A tryptophan sits in a loop of the DUF4174 domain-containing protein from Cytophagales, offering its broad indole ring to anything that docks there. That protein is our target, and the binder is a helical miniprotein of 64 residues.

Target sequence: MRQLLLLSMLLLPIDAQPAEPTLRQWLAERQWKNRIVLLYAPSANTPELRQQRQLFSADRPGLDERDLLVRELTADNLSATDRAYLSRTLDVPETGFQALLIGKDGGVKLRQSSPFTLKQLFSTIDGMYMRQQEMKKSRR

Starting binder: SLIIEMAAYIKMRLKTAFKLYGKNPAKLPPGSPGGREFREIRRMLRELYRRDPAAALEVVREAL

Here is the predicted structure of the unmutated complex.
Amino acid sequence: MRQLLLLSMLLLPIDAQPAEPTLRQWLAERQWKNRIVLLYAPSANTPELRQQRQLFSADRPGLDERDLLVRELTADNLSATDRAYLSRTLDVPETGFQALLIGKDGGVKLRQSSPFTLKQLFSTIDGMYMRQQEMKKSRR
Amino acid sequence: SLIIEMAAYIKMRLKTAFKLYGKNPAKLPPGSPGGREFREIRRMLRELYRRDPAAALEVVREAL
Repeated sequence: MRQLLLLSMLLLPIDAQPAEPTLRQWLAERQWKNRIVLLYAPSANTPELRQQRQLFSADRPGLDERDLLVRELTADNLSATDRAYLSRTLDVPETGFQALLIGKDGGVKLRQSSPFTLKQLFSTIDGMYMRQQEMKKSRR
Repeated sequence: SLIIEMAAYIKMRLKTAFKLYGKNPAKLPPGSPGGREFREIRRMLRELYRRDPAAALEVVREAL
């Protein structure tokens, strides 16, 4: 281990962390790597968020196998930039609950106002070209 | 590699779109299913071109 690396770790300022990325940047950084379930709700206490978390808890390994990340967004905590991106680019209504599935190519594959079941989510993902190529590489 | 995987995926999408909507995307209404599909393909081709221009040109040539 080089002495320079040790010294730099000790001298890092508390504010060395980058600023919070915008939703657009966060999604762009994950394109071609992850599938995204994007959950939009009026507030953190929205019942559909709790329902979705419970559904996902039933098979966390199945989500991980498919490279799926979950991002929760609430209307009361969104920046103006992210609100505009949601409404203008992702066509998410300002009111109510919305769930989106975004593929590794960055395209919206599913959109609905109720939580995704695991059956619906996995059948949709497992029909995707890239998922079928991934399963071929993993086959024993 | 990522470049090889992106190229294969974009080529599959482009070949499928040519079969479904024809090889003249400029004649498709922007809001139509074909117009939307070619817009997404162009976005992905630009992303590939930024990473590897030769790979992007090869995808277009092979899909025609």

The tryptophan is the target's W32. The site also includes Q31, D105, G106 and G107 in loops, K109 on a strand, and the helical residues Y129 and M130. Every structure and outcome here is computed, so even the plausible ones remain unmeasured. A script picks the mutations, and each design is compared with the template, meaning the best binder so far.

The binder's L2, on its first helix, rests against the target's W32. Would L2I make the binder better? Probably not; predicted binding looks unchanged, and the template stays. Isoleucine still lies against W32, although the pose shifts and the binder's R43 loses a hydrogen bond to the backbone of the target's D105. One greasy, branched side chain seems about as good as the other here.

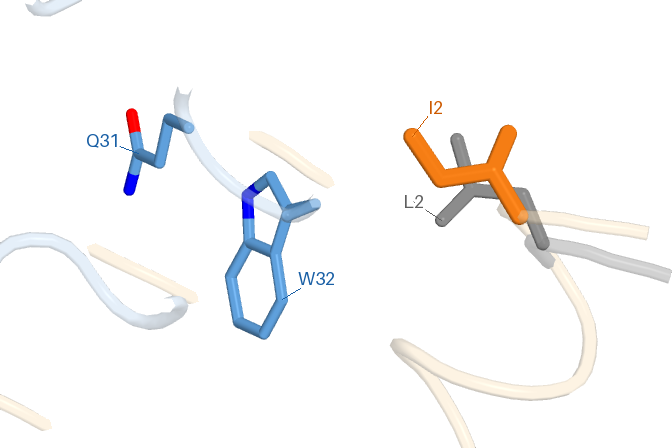
L2I beside the target's Q31 and W32, with the old side chain in gray, the new one in orange and target residues in blue. Only one of the repeated predictions is pictured each time, with dashes for its possible hydrogen bonds; only those that persist from model to model count as bonds in the text.

One turn along, the binder's E5 forms a salt bridge with the target's K137. Does E5K bind better or worse than the template? Better, by prediction, so E5K is carried forward. The salt bridge goes, as does the hydrogen bond from the binder's R43, and the lysine only grazes the target's W32. These contacts don't explain the gain, but the salt bridge is evidently dispensable.

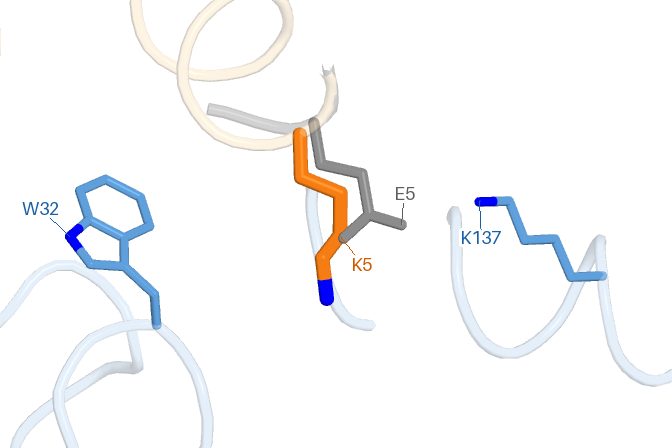
E5K with the target's W32 and K137.

The binder's R51, on the second helix, has no lasting contact with the target. Where does R51K stand against the template? Behind it in predicted binding, so arginine stays. Lysine keeps the positive charge and makes no stable contact either, leaving the drop unexplained.

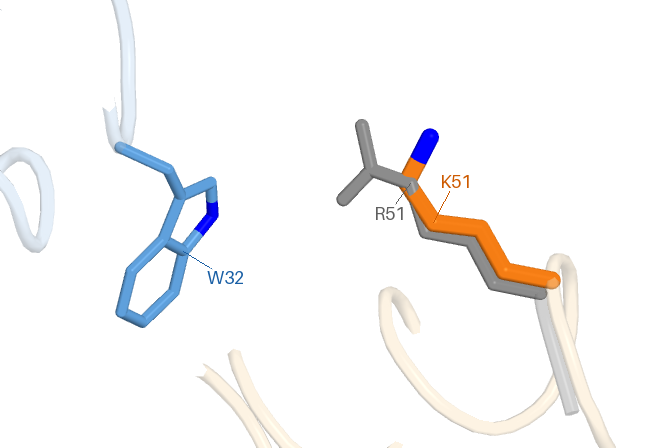
R51K with the target's W32.

Back on the first helix, the binder's A8 just brushes the target's Y129. Would A8T help? Probably not; the computed result is about the same, and the template is kept. Threonine brushes Y129 just as lightly, suggesting room at this edge for a little more bulk but no reward for it.

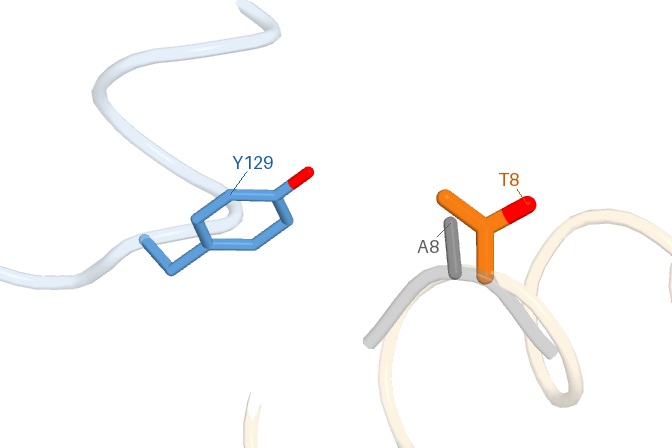
A8T with the target's Y129.

The binder's E47, on the second helix, hydrogen-bonds to the target's Q31 and W32 and also leans on W32. Should we expect tighter or weaker binding from E47W? Far weaker, and the mutation is dropped. The new ring lies against W32, but the hydrogen bonds are gone and the pose shifts. The binder's L2 leaves W32 and its K5 nears the like-charged K137 of the target, while R43 gains contacts with the target's D105 backbone and G106. The likely trouble is a bulky ring where a polar partner fits.

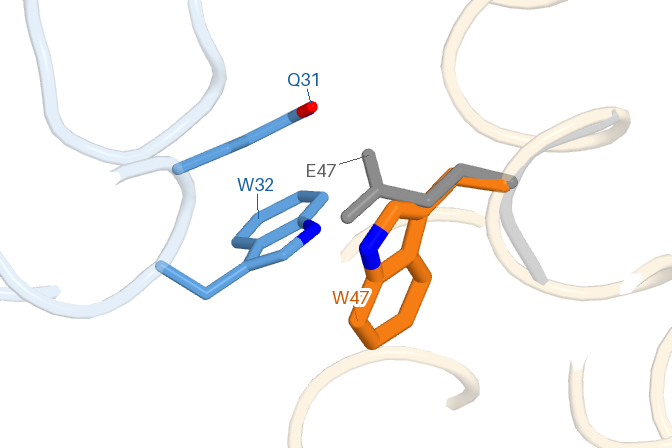
E47W with the target's Q31 and W32, the old binder overlaid on the new pose.

Nearby, the binder's M44 presses against both W32 and D105 of the target. How does M44L compare with the template? It comes out ahead in predicted binding and joins E5K in the new template. Leucine touches only W32, and the binder's R43 regains its hydrogen bond to the D105 backbone. A shorter, less flexible hydrophobic side chain may suit the indole without crowding the aspartate.

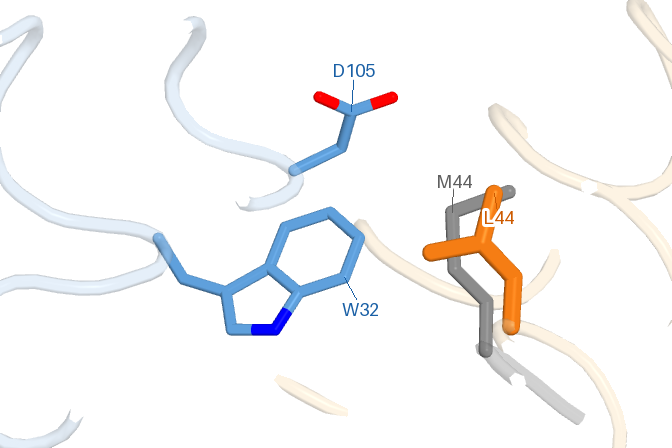
M44L with the target's W32 and D105.

The binder's Y9, on the first helix, nestles among the target's W32, D105, Y129 and M130 and hydrogen-bonds to D105. Would Y9L be an improvement? Probably not; it looks far worse, and tyrosine stays. The prediction no longer settles on a reliable binding arrangement. Leucine is hydrophobic, but it has neither the ring nor the hydroxyl, and presumably that costs it the fit.

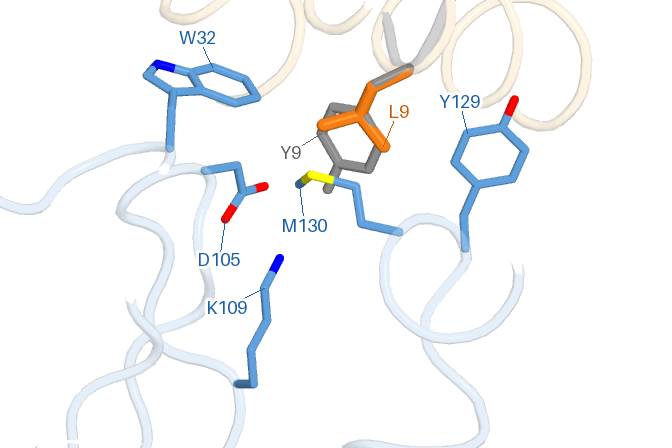
Y9L overlaid on the template's pose, with the target's W32, D105, K109, Y129 and M130.

Y9D puts a charge in place of the same tyrosine, the one bonded to the target's D105. Does binding rise or fall? It is predicted to fall steeply, so the template stands. Again no trustworthy pose emerges. Aspartate would probably leave much of the space empty while bringing a negative charge toward D105.

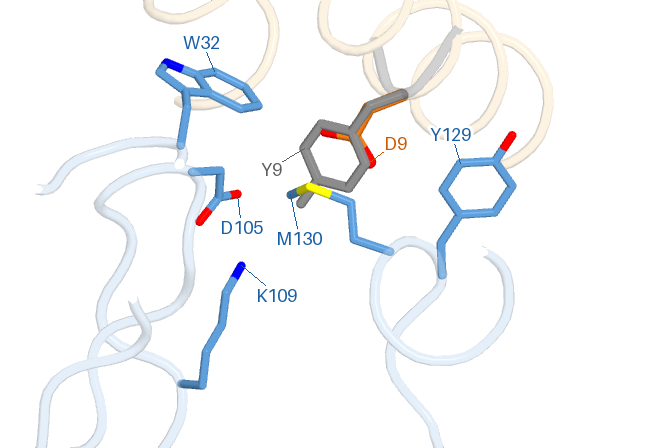
Y9D overlaid on the template's pose, with the target's W32, D105, K109, Y129 and M130.

Y9H offers a smaller, polar ring where tyrosine spans the target's W32, D105, Y129 and M130. Where does it land? Far behind the template in predicted binding, and it is set aside. Histidine keeps the hydrogen bond to D105 and still touches W32 and M130, while the binder's L44 now meets D105 too. Contact with Y129 is lost, however. A ring and a hydrogen bond apparently aren't enough without tyrosine's reach.

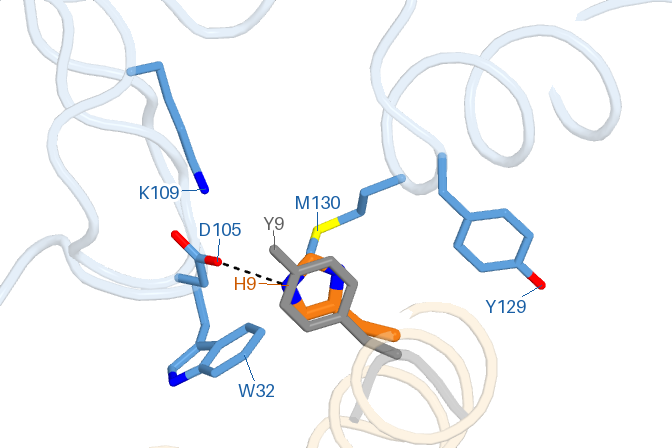
Y9H with the target's W32, D105, K109, Y129 and M130.

The binder's E40, on the second helix, makes only glancing contact with the target's G107. Would E40L strengthen the interface? Probably not; the modelled result is much worse, and glutamate remains. Leucine skims the target's D105, and the binder's R43 loses its backbone hydrogen bond there. That bond has vanished before without harm, so it is a weak explanation. Perhaps glutamate helps position R43 a turn away, or simply suits these polar surroundings.

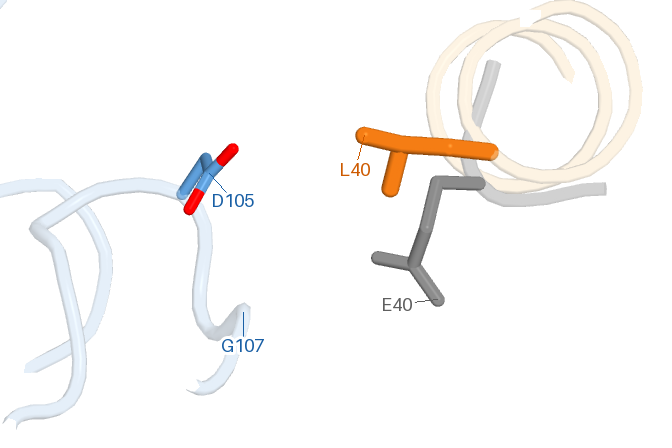
E40L with the target's D105 and G107.

On the first helix, the binder's M6 lies against the target's W32. Is M6E better or worse? Its predicted binding is far worse, so methionine is kept. Glutamate still reaches W32, but the binder's K5 loses the hydrogen bond it makes to the W32 backbone in the current template. Holding a carboxylate against the indole, partly away from water, is probably costly.

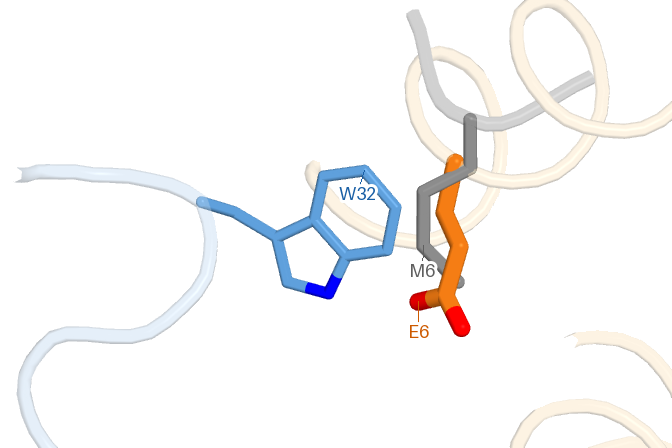
M6E with the target's W32.

K5W replaces that lysine, the binder's link to the backbone of the target's W32. How does it rank against the template? Far behind, according to the prediction, and lysine stays. The new tryptophan settles against the target's Q133 and K137 instead. Those contacts seem a poor trade for a slender side chain that can donate a hydrogen bond to the W32 loop.

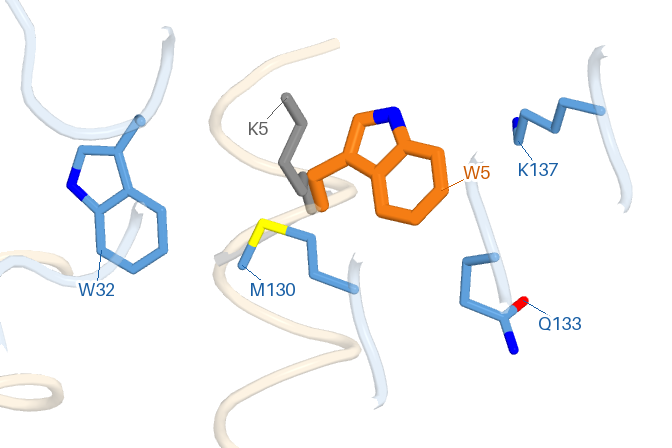
K5W with the target's W32, M130, Q133 and K137.

Y9W puts a larger ring where the binder's tyrosine meets the target's W32, D105, Y129 and M130. Would that make a better binder? Probably not; it looks far worse and is discarded. No dependable pose is found. Since the smaller histidine also fares badly, the site seems to need a particular shape, with a hydrogen-bond donor in the right place.

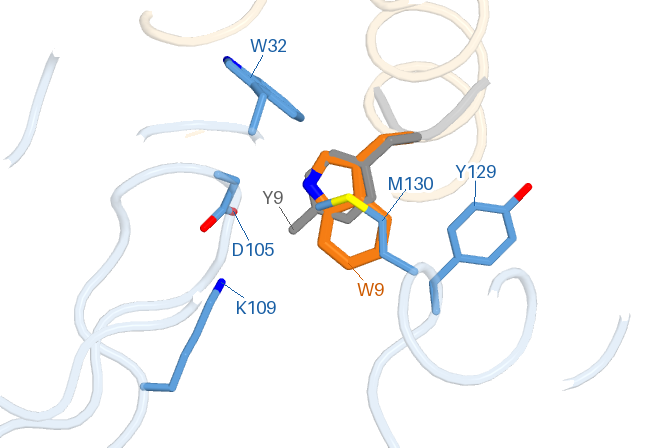
Y9W overlaid on the template's pose, with the target's W32, D105, K109, Y129 and M130.

The binder's L44 sits against the target's W32. Does L44H gain or lose ground? It is predicted to lose a great deal, so leucine stays. Histidine leaves W32 for the target's D105. The binder's E47 picks up a hydrogen bond to W32, while R43 loses its bond to the D105 backbone. Methionine and leucine both cover the indole, so this position most likely needs a nonpolar side chain that does so.

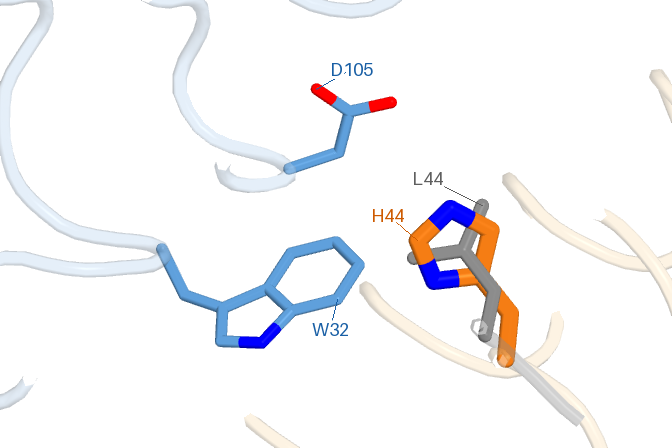
L44H with the target's W32 and D105.

Y9A trims the binder's tyrosine, with its hydrogen bond to the target's D105, down to a methyl group. Where does that leave the design? Far behind the template in computed binding, and it goes no further. Its placement on the target is uncertain. Alanine is comfortable in a helix, but it probably leaves a gap where the ring was.

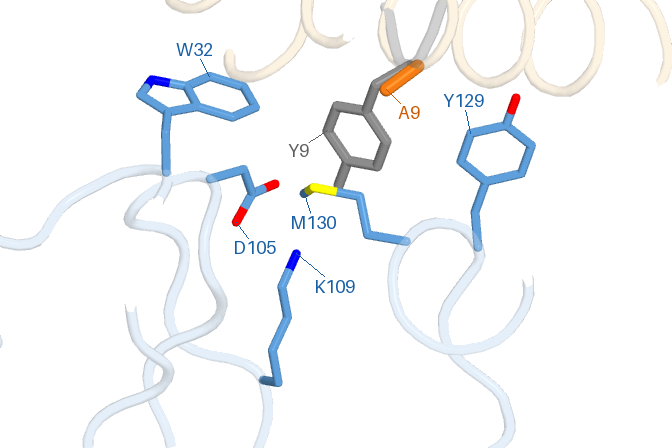
Y9A overlaid on the template's pose, with the target's W32, D105, K109, Y129 and M130.

Y9S keeps a hydroxyl, the group tyrosine offers to the target's D105, on a much shorter side chain. Would it improve binding? Probably not; the prediction is far worse, and the template holds. No convincing pose appears here either. Serine's hydroxyl is likely too close to the helix to reach D105, and there is no ring to fill the space.

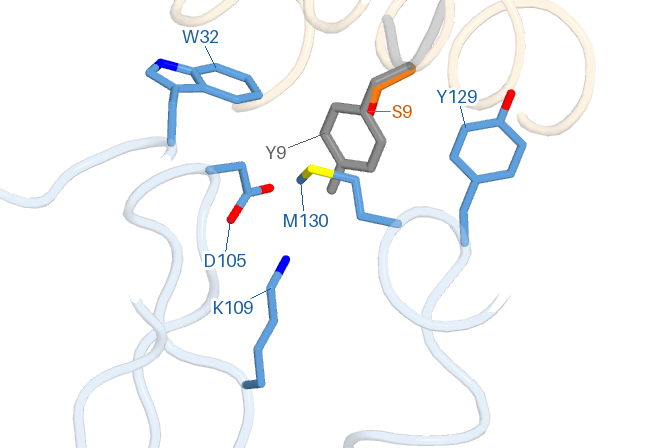
Y9S overlaid on the template's pose, with the target's W32, D105, K109, Y129 and M130.

L2H brings a polar ring to the spot where the binder's leucine touches the target's W32. Is binding better or worse? Much worse, as modelled, so leucine is retained. Histidine touches W32 and the target's K33, and the binder's K5 now rests on the target's M130. Extra contacts need not mean a better fit: with isoleucine tolerated, this position seems to prefer an aliphatic side chain.

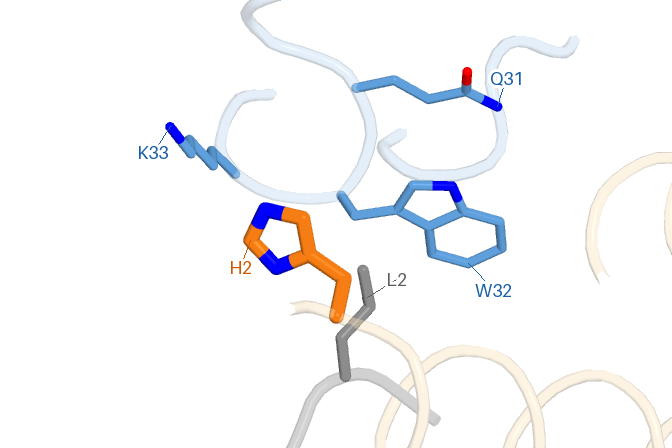
L2H with the target's Q31, W32 and K33.

The best design overall carries E5K and M44L. It is predicted to bind far better than the starting binder, and its interface is modelled with confidence.

Final binder: SLIIKMAAYIKMRLKTAFKLYGKNPAKLPPGSPGGREFREIRRLLRELYRRDPAAALEVVREAL

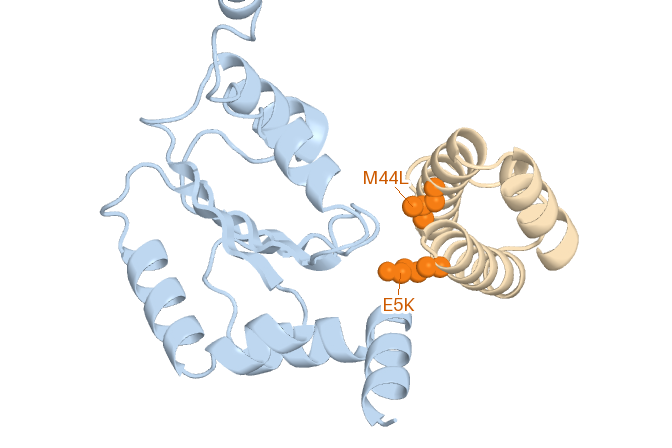
The final complex, with the target in pale blue, the binder in pale orange and the side chains that differ from the start as orange spheres.

So what does this target want? The predictions favor a tyrosine at binder position 9, fitted among the target's W32, Y129 and M130 and hydrogen-bonded to D105. Every substitute tried, smaller or larger, fares far worse. They also favor nonpolar side chains around W32: leucine or isoleucine at binder position 2, methionine at 6, and leucine over methionine at 44.

Around that core, the favored binder is mostly polar. Its K5 hydrogen-bonds to the target's W32 backbone and its E47 to Q31. Its R13 forms a salt bridge with D105 despite the target's K109 nearby, R43 bonds to the D105 backbone, and M12 adds a nonpolar contact with Y129, though none of those three is tested by mutation. Position 8 accepts alanine or threonine.

The predictions argue against histidine at binder positions 2 and 44, glutamate at 6, and tryptophan at 5 or 47. They also favor leaving the binder's E40 and R51 alone, even though neither makes much contact with the target.